Engineer: A loop phenylalanine stands out at this site on a nuclease homologue from Alphaproteobacteria, with several side chains of our nanobody gathered around it.

The target sequence is MLTAAIIVCASLYAIDGDTAKCDGTNLRMLGDGTPYVDGVDTPESGKRAKCPYERQLAEKATRRFAELLRDPNLTIEDSGERGPFNRPLVRFRLGDGRTAGAILLSEDLARVWHRGRHIDWCR

The starting nanobody is EVQLVESGGGLVQTGGSLRLSCTASGSLLGFIDVGWYRQVPGTQYELVAGIIDETRLTYEDSVKGRFTISRDNAKNTLYLQMNSLKPEDTGMYYCAGLPRKEFDASWGQGTQVTVSS

This is the structural model for those sequences.
């Protein structure tokens, strides 16, 4: 019955493994679409990576997300929820019905993030 | 955990000015987004002014032209210059910062701003 509002972007690209920029706005990826999932986390890149493994994973996650965003049938579902600084929380839905979040989770390029939990990508 | 501490609030007459400061216990550059929220008791928090993606300034419509957000990275301090204050600006003002790739922002404890007519 209820459907998410759809966001349309003239310019869309991955900033990192869990955030895309849509016409100047950062869109934060929700997890696999499960209710009450706080989000997904991907490895830190560059200087903020805590080890070479984390840096390598971050590069893979970003490239993979960018590939997924090029799906010609991609839709961006606006959950109506906002994160800090009014960042839209969204799902990136591919033409085959999968979300980018679910794909990244299944490929071990993302992990489910919960409040109060720390993710150590170097283990 | 970076801590944020606000200061500079107080009582001011309509038309007056205040400058709020927010000092971070670590580097402000660890935040991708930083800004100021306000709340009138019993209402929702609202984003008043922000520096998004480290560079892009955003302002709530009711404060555009009156408030200016800025930061001093050497002092790890975020500022909100509030000019032409109105009674509607009365509220608790909070400094907030969102670390890169975190879902939750860090928040200060707040500083009260009261604008008398």
């Amino acid at each position: 019955m209820l459907t998410a509002a759809i966001i349309v972007c003239a310019s869309l690209y991955a900033i990192d493994g869990d955030t895309a920029k849509c016409d100047g706005t950062n869109l934060r990826m929700l997890g696999d679409g499960t209710p009450y999932v706080d989000g997904v986390d991907t490895p830190e890149s560059g200087k903020r990576a805590k080890c070479p493994y984390e840096r390598q994973l971050a590069e893979k996650a970003t490239r993979r997300f960018a590939e997924l965003l090029r799906d010609p049938n991609l839709t961006i579902e606006d959950s109506g929820e906002r994160g800090p600084f009014n960042r839209p929380l969204v799902r990136f839905r591919l033409g085959d019905g999968r979300t980018a979040g679910a794909i990244l989770l299944s490929e071990d390029l993302a992990r489910v993030w919960h409040r109060g939990r720390h993710i150590d990508w170097c283990r | 955990e970076v801590q944020l501490v606000e200061s500079g609030g107080g009582l001011v007459q309509t038309g007056g000015s205040l400058r709020l400061s927010c000092t971070a216990s670590g580097s402000l550059l660890g935040f991708i987004d930083v800004g100021w929220y306000r709340q009138v008791p019993g209402t929702q928090y609202e984003l008043v002014a922000g520096i998004i993606d480290e560079t892009r300034l955003t302002y709530e419509d009711s404060v555009k032209g009156r408030f200016t957000i800025s930061r001093d990275n050497a002092k790890n301090t975020l500022y909100l210059q509030m000019n032409s204050l109105k009674p509607e600006d009365t509220g608790m003002y909070y400094c907030a910062g969102l670390p890169r790739k975190e879902f939750d922002a860090s928040w200060g404890q707040g500083t009260q701003v009261t604008v008398s007519s």

Analyst: That is the target's F85, numbering sequentially along each chain rather than by an antibody scheme. All structures and outcomes here are computed predictions, untested by experiment. Each step mutates the best design so far, called the reference.

Engineer: What is the impact of R56V+L98E on binding strength?

Analyst: Predicted binding strength decreases, and no reliable pose emerges. R56 in CDR2 has no steady contact, but L98 in CDR3 rests against the target's P84 and F85. A charged glutamate may suit that nonpolar surface poorly.

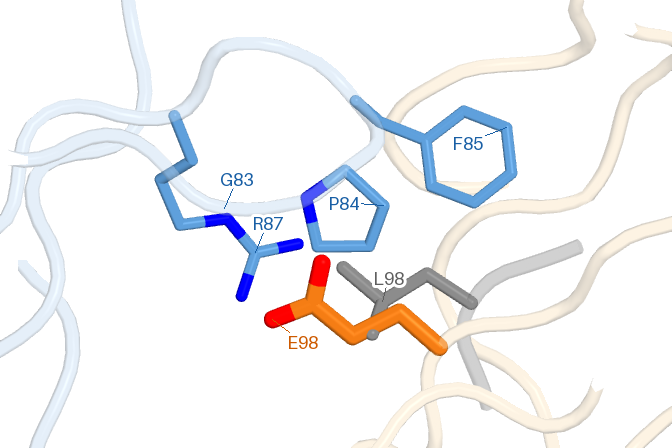
L98E near the target's P84, F85 and R87, with the old side chain gray, the new one orange and target residues blue. Throughout, dashed lines are the polar contacts of just the one model drawn; some don't hold up in repeat predictions, and the text doesn't count them.

Engineer: Does V34M+F103Y loosen the binder's hold?

Analyst: No, the predicted hold becomes firmer, making this the reference. Position 34 in CDR1 only grazes the target's F85 either way. In CDR3, F103 lies against the target's R28, D38, G39, L89 and W113. Tyrosine keeps most of that packing, adds L30 and Y36, and hydrogen-bonds to R28 and the backbone of M29 and V40. Its hydroxyl plausibly helps, though the mutations come together.

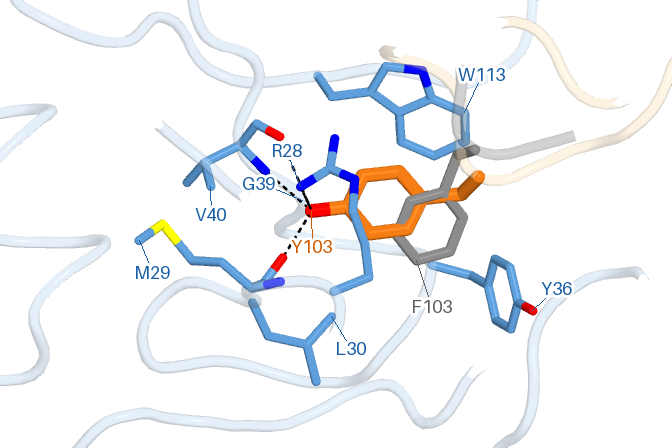
F103Y among the target's R28, M29, V40 and W113.

Engineer: Does L29Y+Y103I reduce binding to the target?

Analyst: Yes, predicted binding drops sharply. Position 29 in CDR1 loses its backbone hydrogen bond to the target's R48. Isoleucine at 103 touches only the target's R28 and W113; with neither ring nor hydroxyl, it gives up the hydrogen bonds and much of the packing.

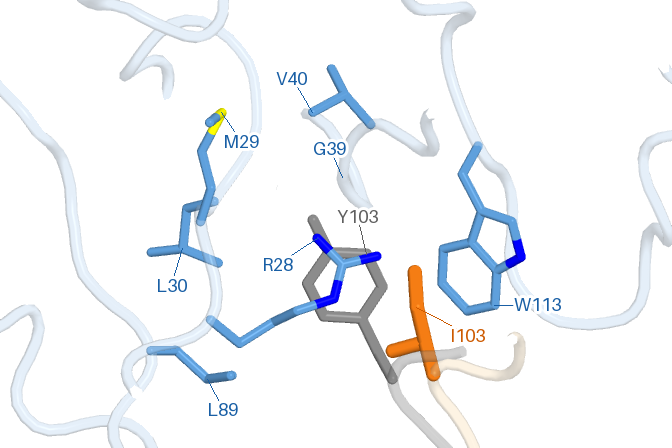
Y103I beside the target's R28, L89 and W113.

Engineer: Following E102D+A105S, how does the binder compare with the reference?

Analyst: It is predicted to bind worse. In CDR3, position 102 still hydrogen-bonds to the target's W113 and now packs there too, while 105 stays against the target's P84. The binder's R100 even gains contact with the target's R48, so the contacts don't explain the decline.

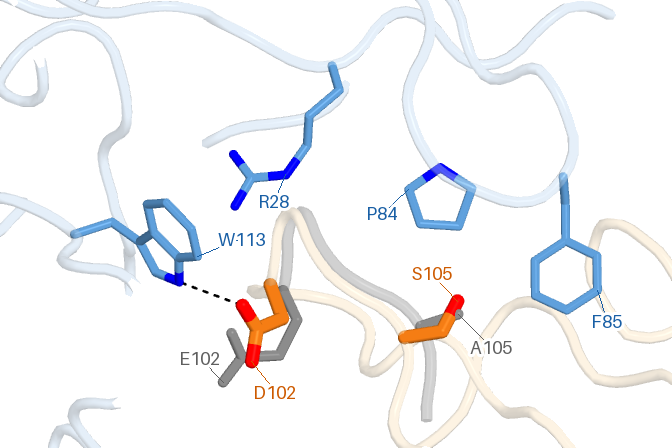
E102D+A105S near the target's P84 and W113.

Engineer: Would R100D+K101N strengthen the grip?

Analyst: No, the modelled grip weakens greatly. These CDR3 residues face an acidic patch: R100 forms a salt bridge with the target's D16, and K101 with D16 and D18. Aspartate instead puts like charge beside D16, and asparagine keeps only contacts with the target's T42 backbone and E44. Losing the charge pairing is the likely cost.

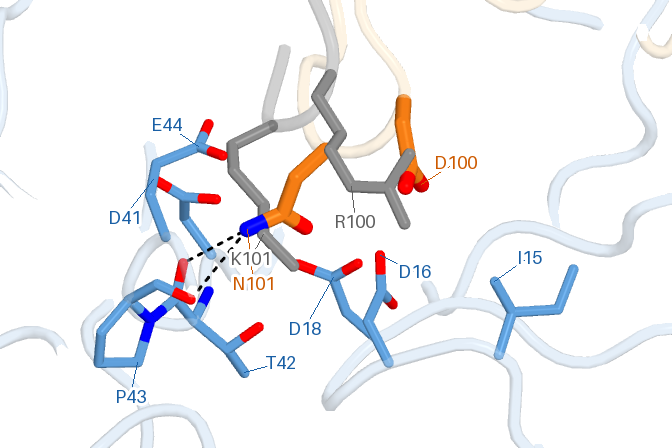
R100D+K101N by the target's D16, D18, T42 and E44.

Engineer: What does M34V+G97Q+A105W do to binding strength?

Analyst: Predicted strength falls steeply, with no dependable pose. The binder's M34 and G97 only brush the target's F85, and A105 sits against its P84. Larger side chains at 97 and 105 may crowd that loop.

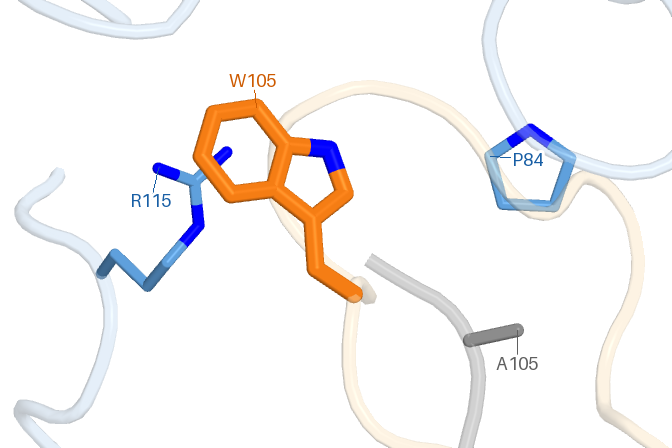
A105W laid onto the earlier design's pose, near the target's P84 and R115.

Engineer: Is the hold reduced by D104R+A105G?

Analyst: Yes, the predicted hold is much reduced, and the pose becomes uncertain. D104 in CDR3 lies against the target's W113 and forms a salt bridge with its R115, which an arginine would probably repel. Glycine also removes the methyl group that meets the target's P84.

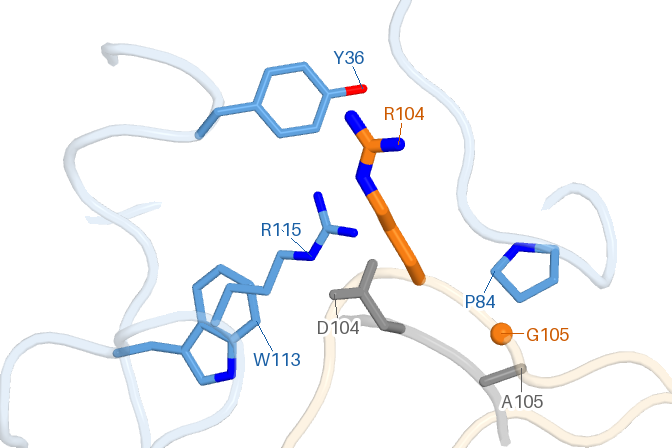
D104R+A105G near the target's P84, W113 and R115.

Engineer: Does D33T+D53T+Y103M reduce binding?

Analyst: Yes, heavily in the prediction, which finds no convincing pose. D33 in CDR1 touches the target's F85, while D53 in CDR2 pairs with its K21 and hydrogen-bonds to N26. Threonine lacks that charge, and methionine lacks Y103's ring and hydroxyl. Any of these could matter.

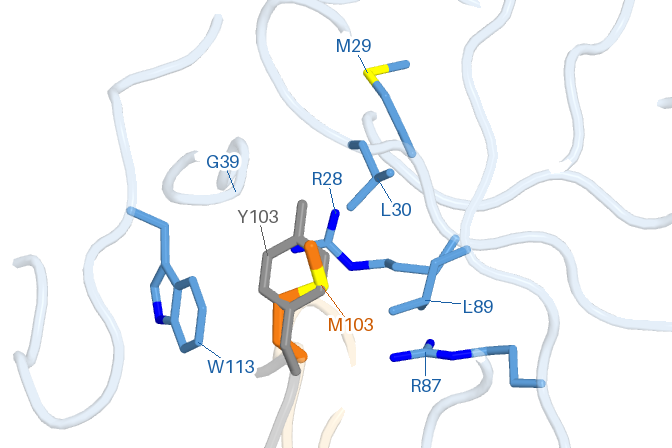
Y103M among the target's R28, L30, L89 and W113.

Engineer: After D53E+L98G, how does binding compare with the reference?

Analyst: It is predicted to be far worse, without a settled pose. Glutamate keeps the charge, but its extra length may misalign it with the target's K21 and N26. Glycine leaves no side chain to cover the target's P84 and F85 and may make CDR3 floppier.

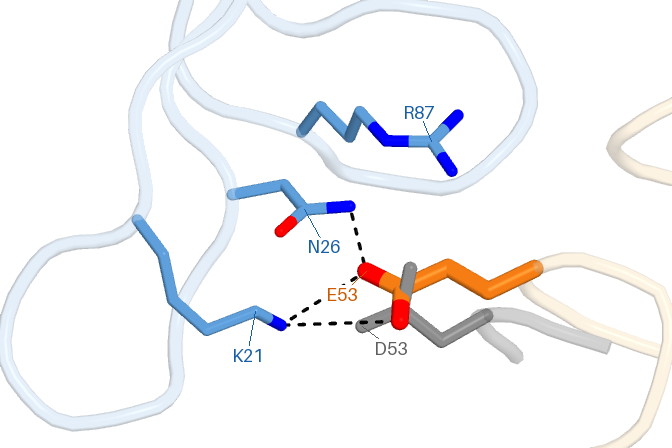
D53E beside the target's K21 and N26.

Engineer: Would L29F+I32V+K101Y tighten the grip?

Analyst: No, the predicted grip is far weaker and the placement unreliable. The binder's L29 has a backbone bond to the target's R48, while I32 has no steady contact. Tyrosine cannot reproduce K101's salt bridges to the target's D16 and D18, a plausible cause.

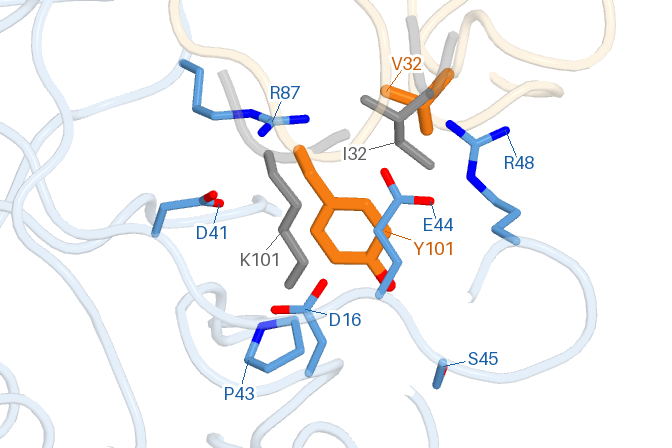
I32V+K101Y with the target's D16, D41, E44 and R48.

Engineer: How does L29S+G30R affect binding strength?

Analyst: Predicted strength increases, and this becomes the reference. Serine keeps leucine's backbone hydrogen bond to the target's R48. Position 30, also in CDR1, goes from no steady contact to grazing R48. So small a change doesn't explain the gain.

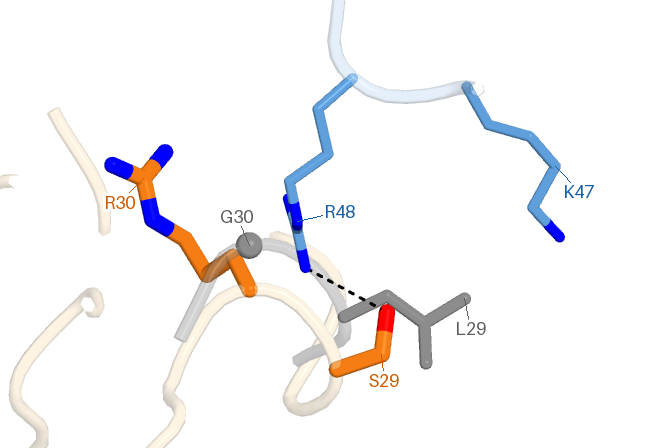
L29S+G30R near the target's K47 and R48.

Engineer: Does S29Y+A96I loosen the hold?

Analyst: Yes, the modelled hold is far looser. Position 96 in CDR3 meets the target's F85 either way, but tyrosine at 29 loses the backbone bond to the target's R48 and merely skims K47 and R48. That bond also vanishes with L29Y, suggesting the ring disturbs this part of CDR1.

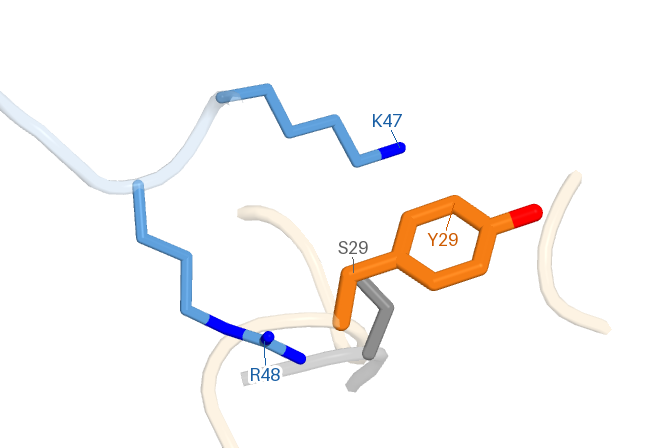
S29Y near the target's K47 and R48.

Engineer: Does M34V+Y103F reduce binding?

Analyst: Yes, predicted binding falls greatly on restoring these starting residues. Position 34 still just grazes the target's F85. Phenylalanine keeps most packing but loses the hydrogen bonds to the target's R28, M29 and V40. The binder's A96, L98 and R100 also lose packing on the target's F85, R87 and I15, respectively. The hydroxyl may seat the whole loop, though a role for M34 remains possible.

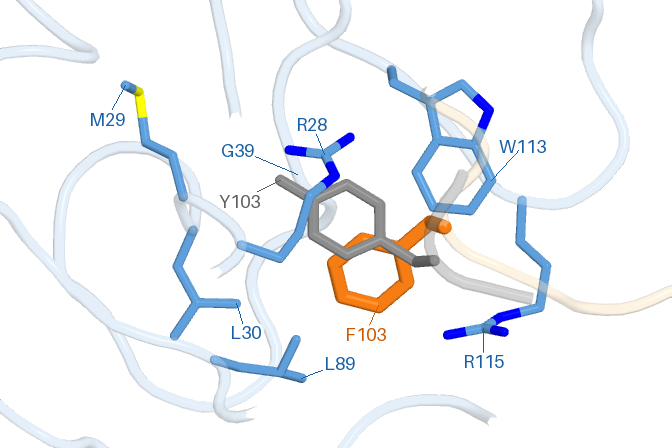
Y103F among the target's R28, M29, L30 and W113.

Engineer: With R100K+Y103H+D104E, how does the binder compare with the reference?

Analyst: It is predicted to bind far worse. R100 pairs with the target's D16 and lies along I15 and T19; lysine makes only a backbone bond to R48. Histidine hydrogen-bonds to the target's R28 and D41 but loses much of tyrosine's packing. Glutamate reaches the target's G116 backbone instead of R115. Apparently shape and reach matter alongside charge.

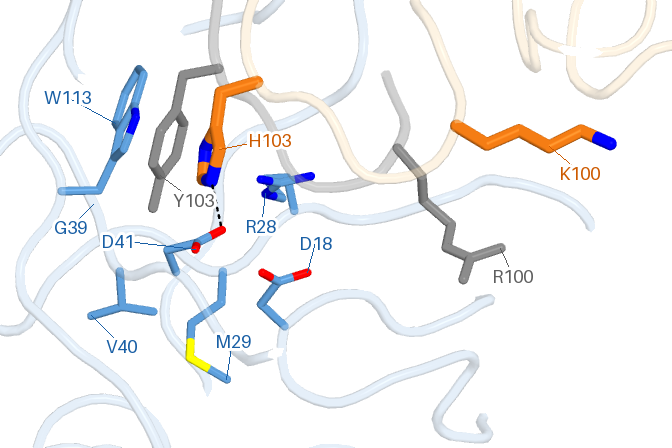
R100K+Y103H near the target's D18, R28, D41 and W113.

Engineer: Would T55V+R56K+L98Q strengthen the grip?

Analyst: Yes, predicted binding strengthens, so these mutations join the reference. In CDR2, position 55 makes no steady contact either way, and 56 loses a glancing touch on the target's G24. Q98 keeps leucine's packing on the target's F85 and R87 but leaves P84. The binder's framework Y37 stops packing on F85 and moves its hydrogen bond from that backbone to P84's. These shifts don't clearly explain the gain.

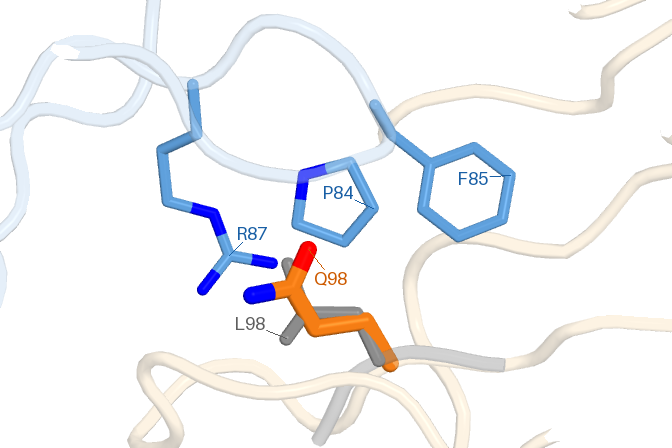
L98Q beside the target's P84, F85 and R87.

Engineer: What is the impact of D53F+G97R?

Analyst: Predicted binding strength decreases sharply, leaving no trustworthy pose. Phenylalanine cannot make D53's polar bonds to the target's K21 and N26, and arginine may not fit where G97 brushes the target's F85.

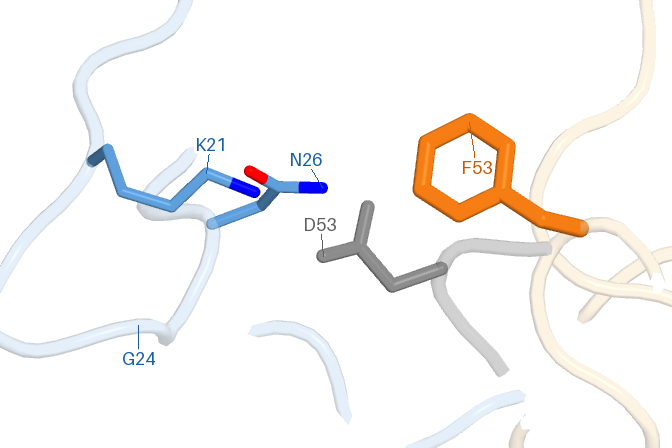
D53F laid onto the earlier design's pose, by the target's K21, G24 and N26.

Engineer: Does R100P+Y103W reduce the hold?

Analyst: Yes, the predicted hold is greatly reduced, and the pose is unresolved. Proline removes the salt bridge to the target's D16 and constrains a backbone that bonds to its R87. Tryptophan lacks the hydroxyl and may be too bulky for Y103's pocket.

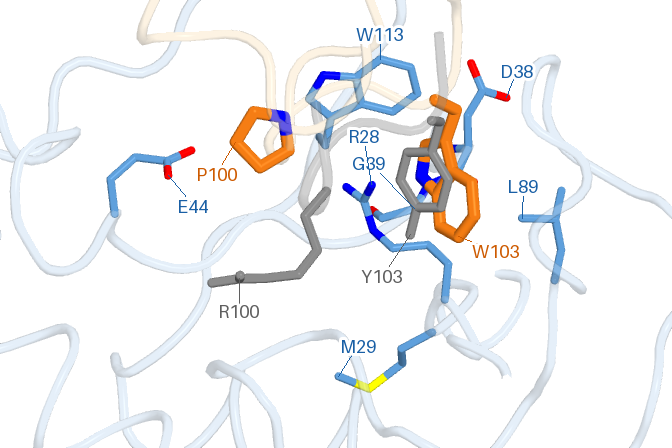
R100P+Y103W near the target's R28, E44, L89 and W113.

Engineer: Which design comes out best overall?

Analyst: The one carrying L29S+G30R+V34M+T55V+R56K+L98Q+F103Y. It is predicted to bind far better than the start, with a confidently modelled interface.

Its sequence is EVQLVESGGGLVQTGGSLRLSCTASGSLSRFIDMGWYRQVPGTQYELVAGIIDEVKLTYEDSVKGRFTISRDNAKNTLYLQMNSLKPEDTGMYYCAGQPRKEYDASWGQGTQVTVSS

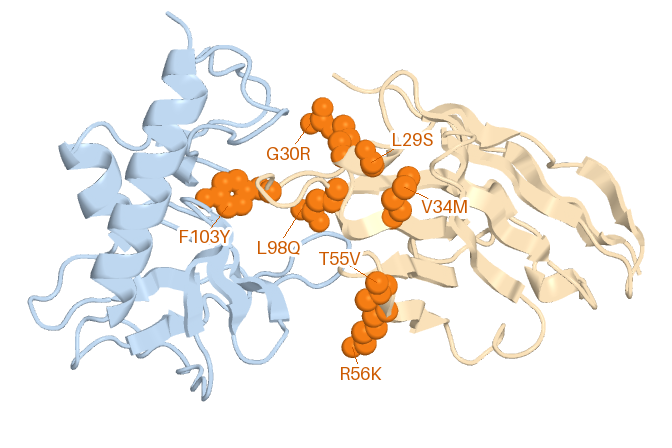
The final complex, with the target pale blue, the binder pale orange and side chains that differ from the start as orange spheres.

Engineer: What does this target want from a binder?

Analyst: Every step combines mutations, so single-residue preferences are inferences. The predictions favor tyrosine at 103, its ring packed among the target's R28, L30, L89 and W113 and its hydroxyl within reach of backbone partners. They favor matched charges: the binder's R100 and K101 at the target's D16 and D18, the binder's D104 at the target's R115, and the binder's D53 at the target's K21.

Around the target's P84 and F85, they favor keeping the binder's D33, Y37, L47 and I52, small residues at 96, 97 and 105, and an uncharged, medium-sized glutamine or leucine at 98. Serine at 29 preserves the backbone bond to the target's R48.

The predictions argue against aromatics at 29, bulk near the target's F85 loop, replacing Y103, and removing or reversing the paired charges. Even substitutions that keep those charges appear only in designs predicted to bind worse.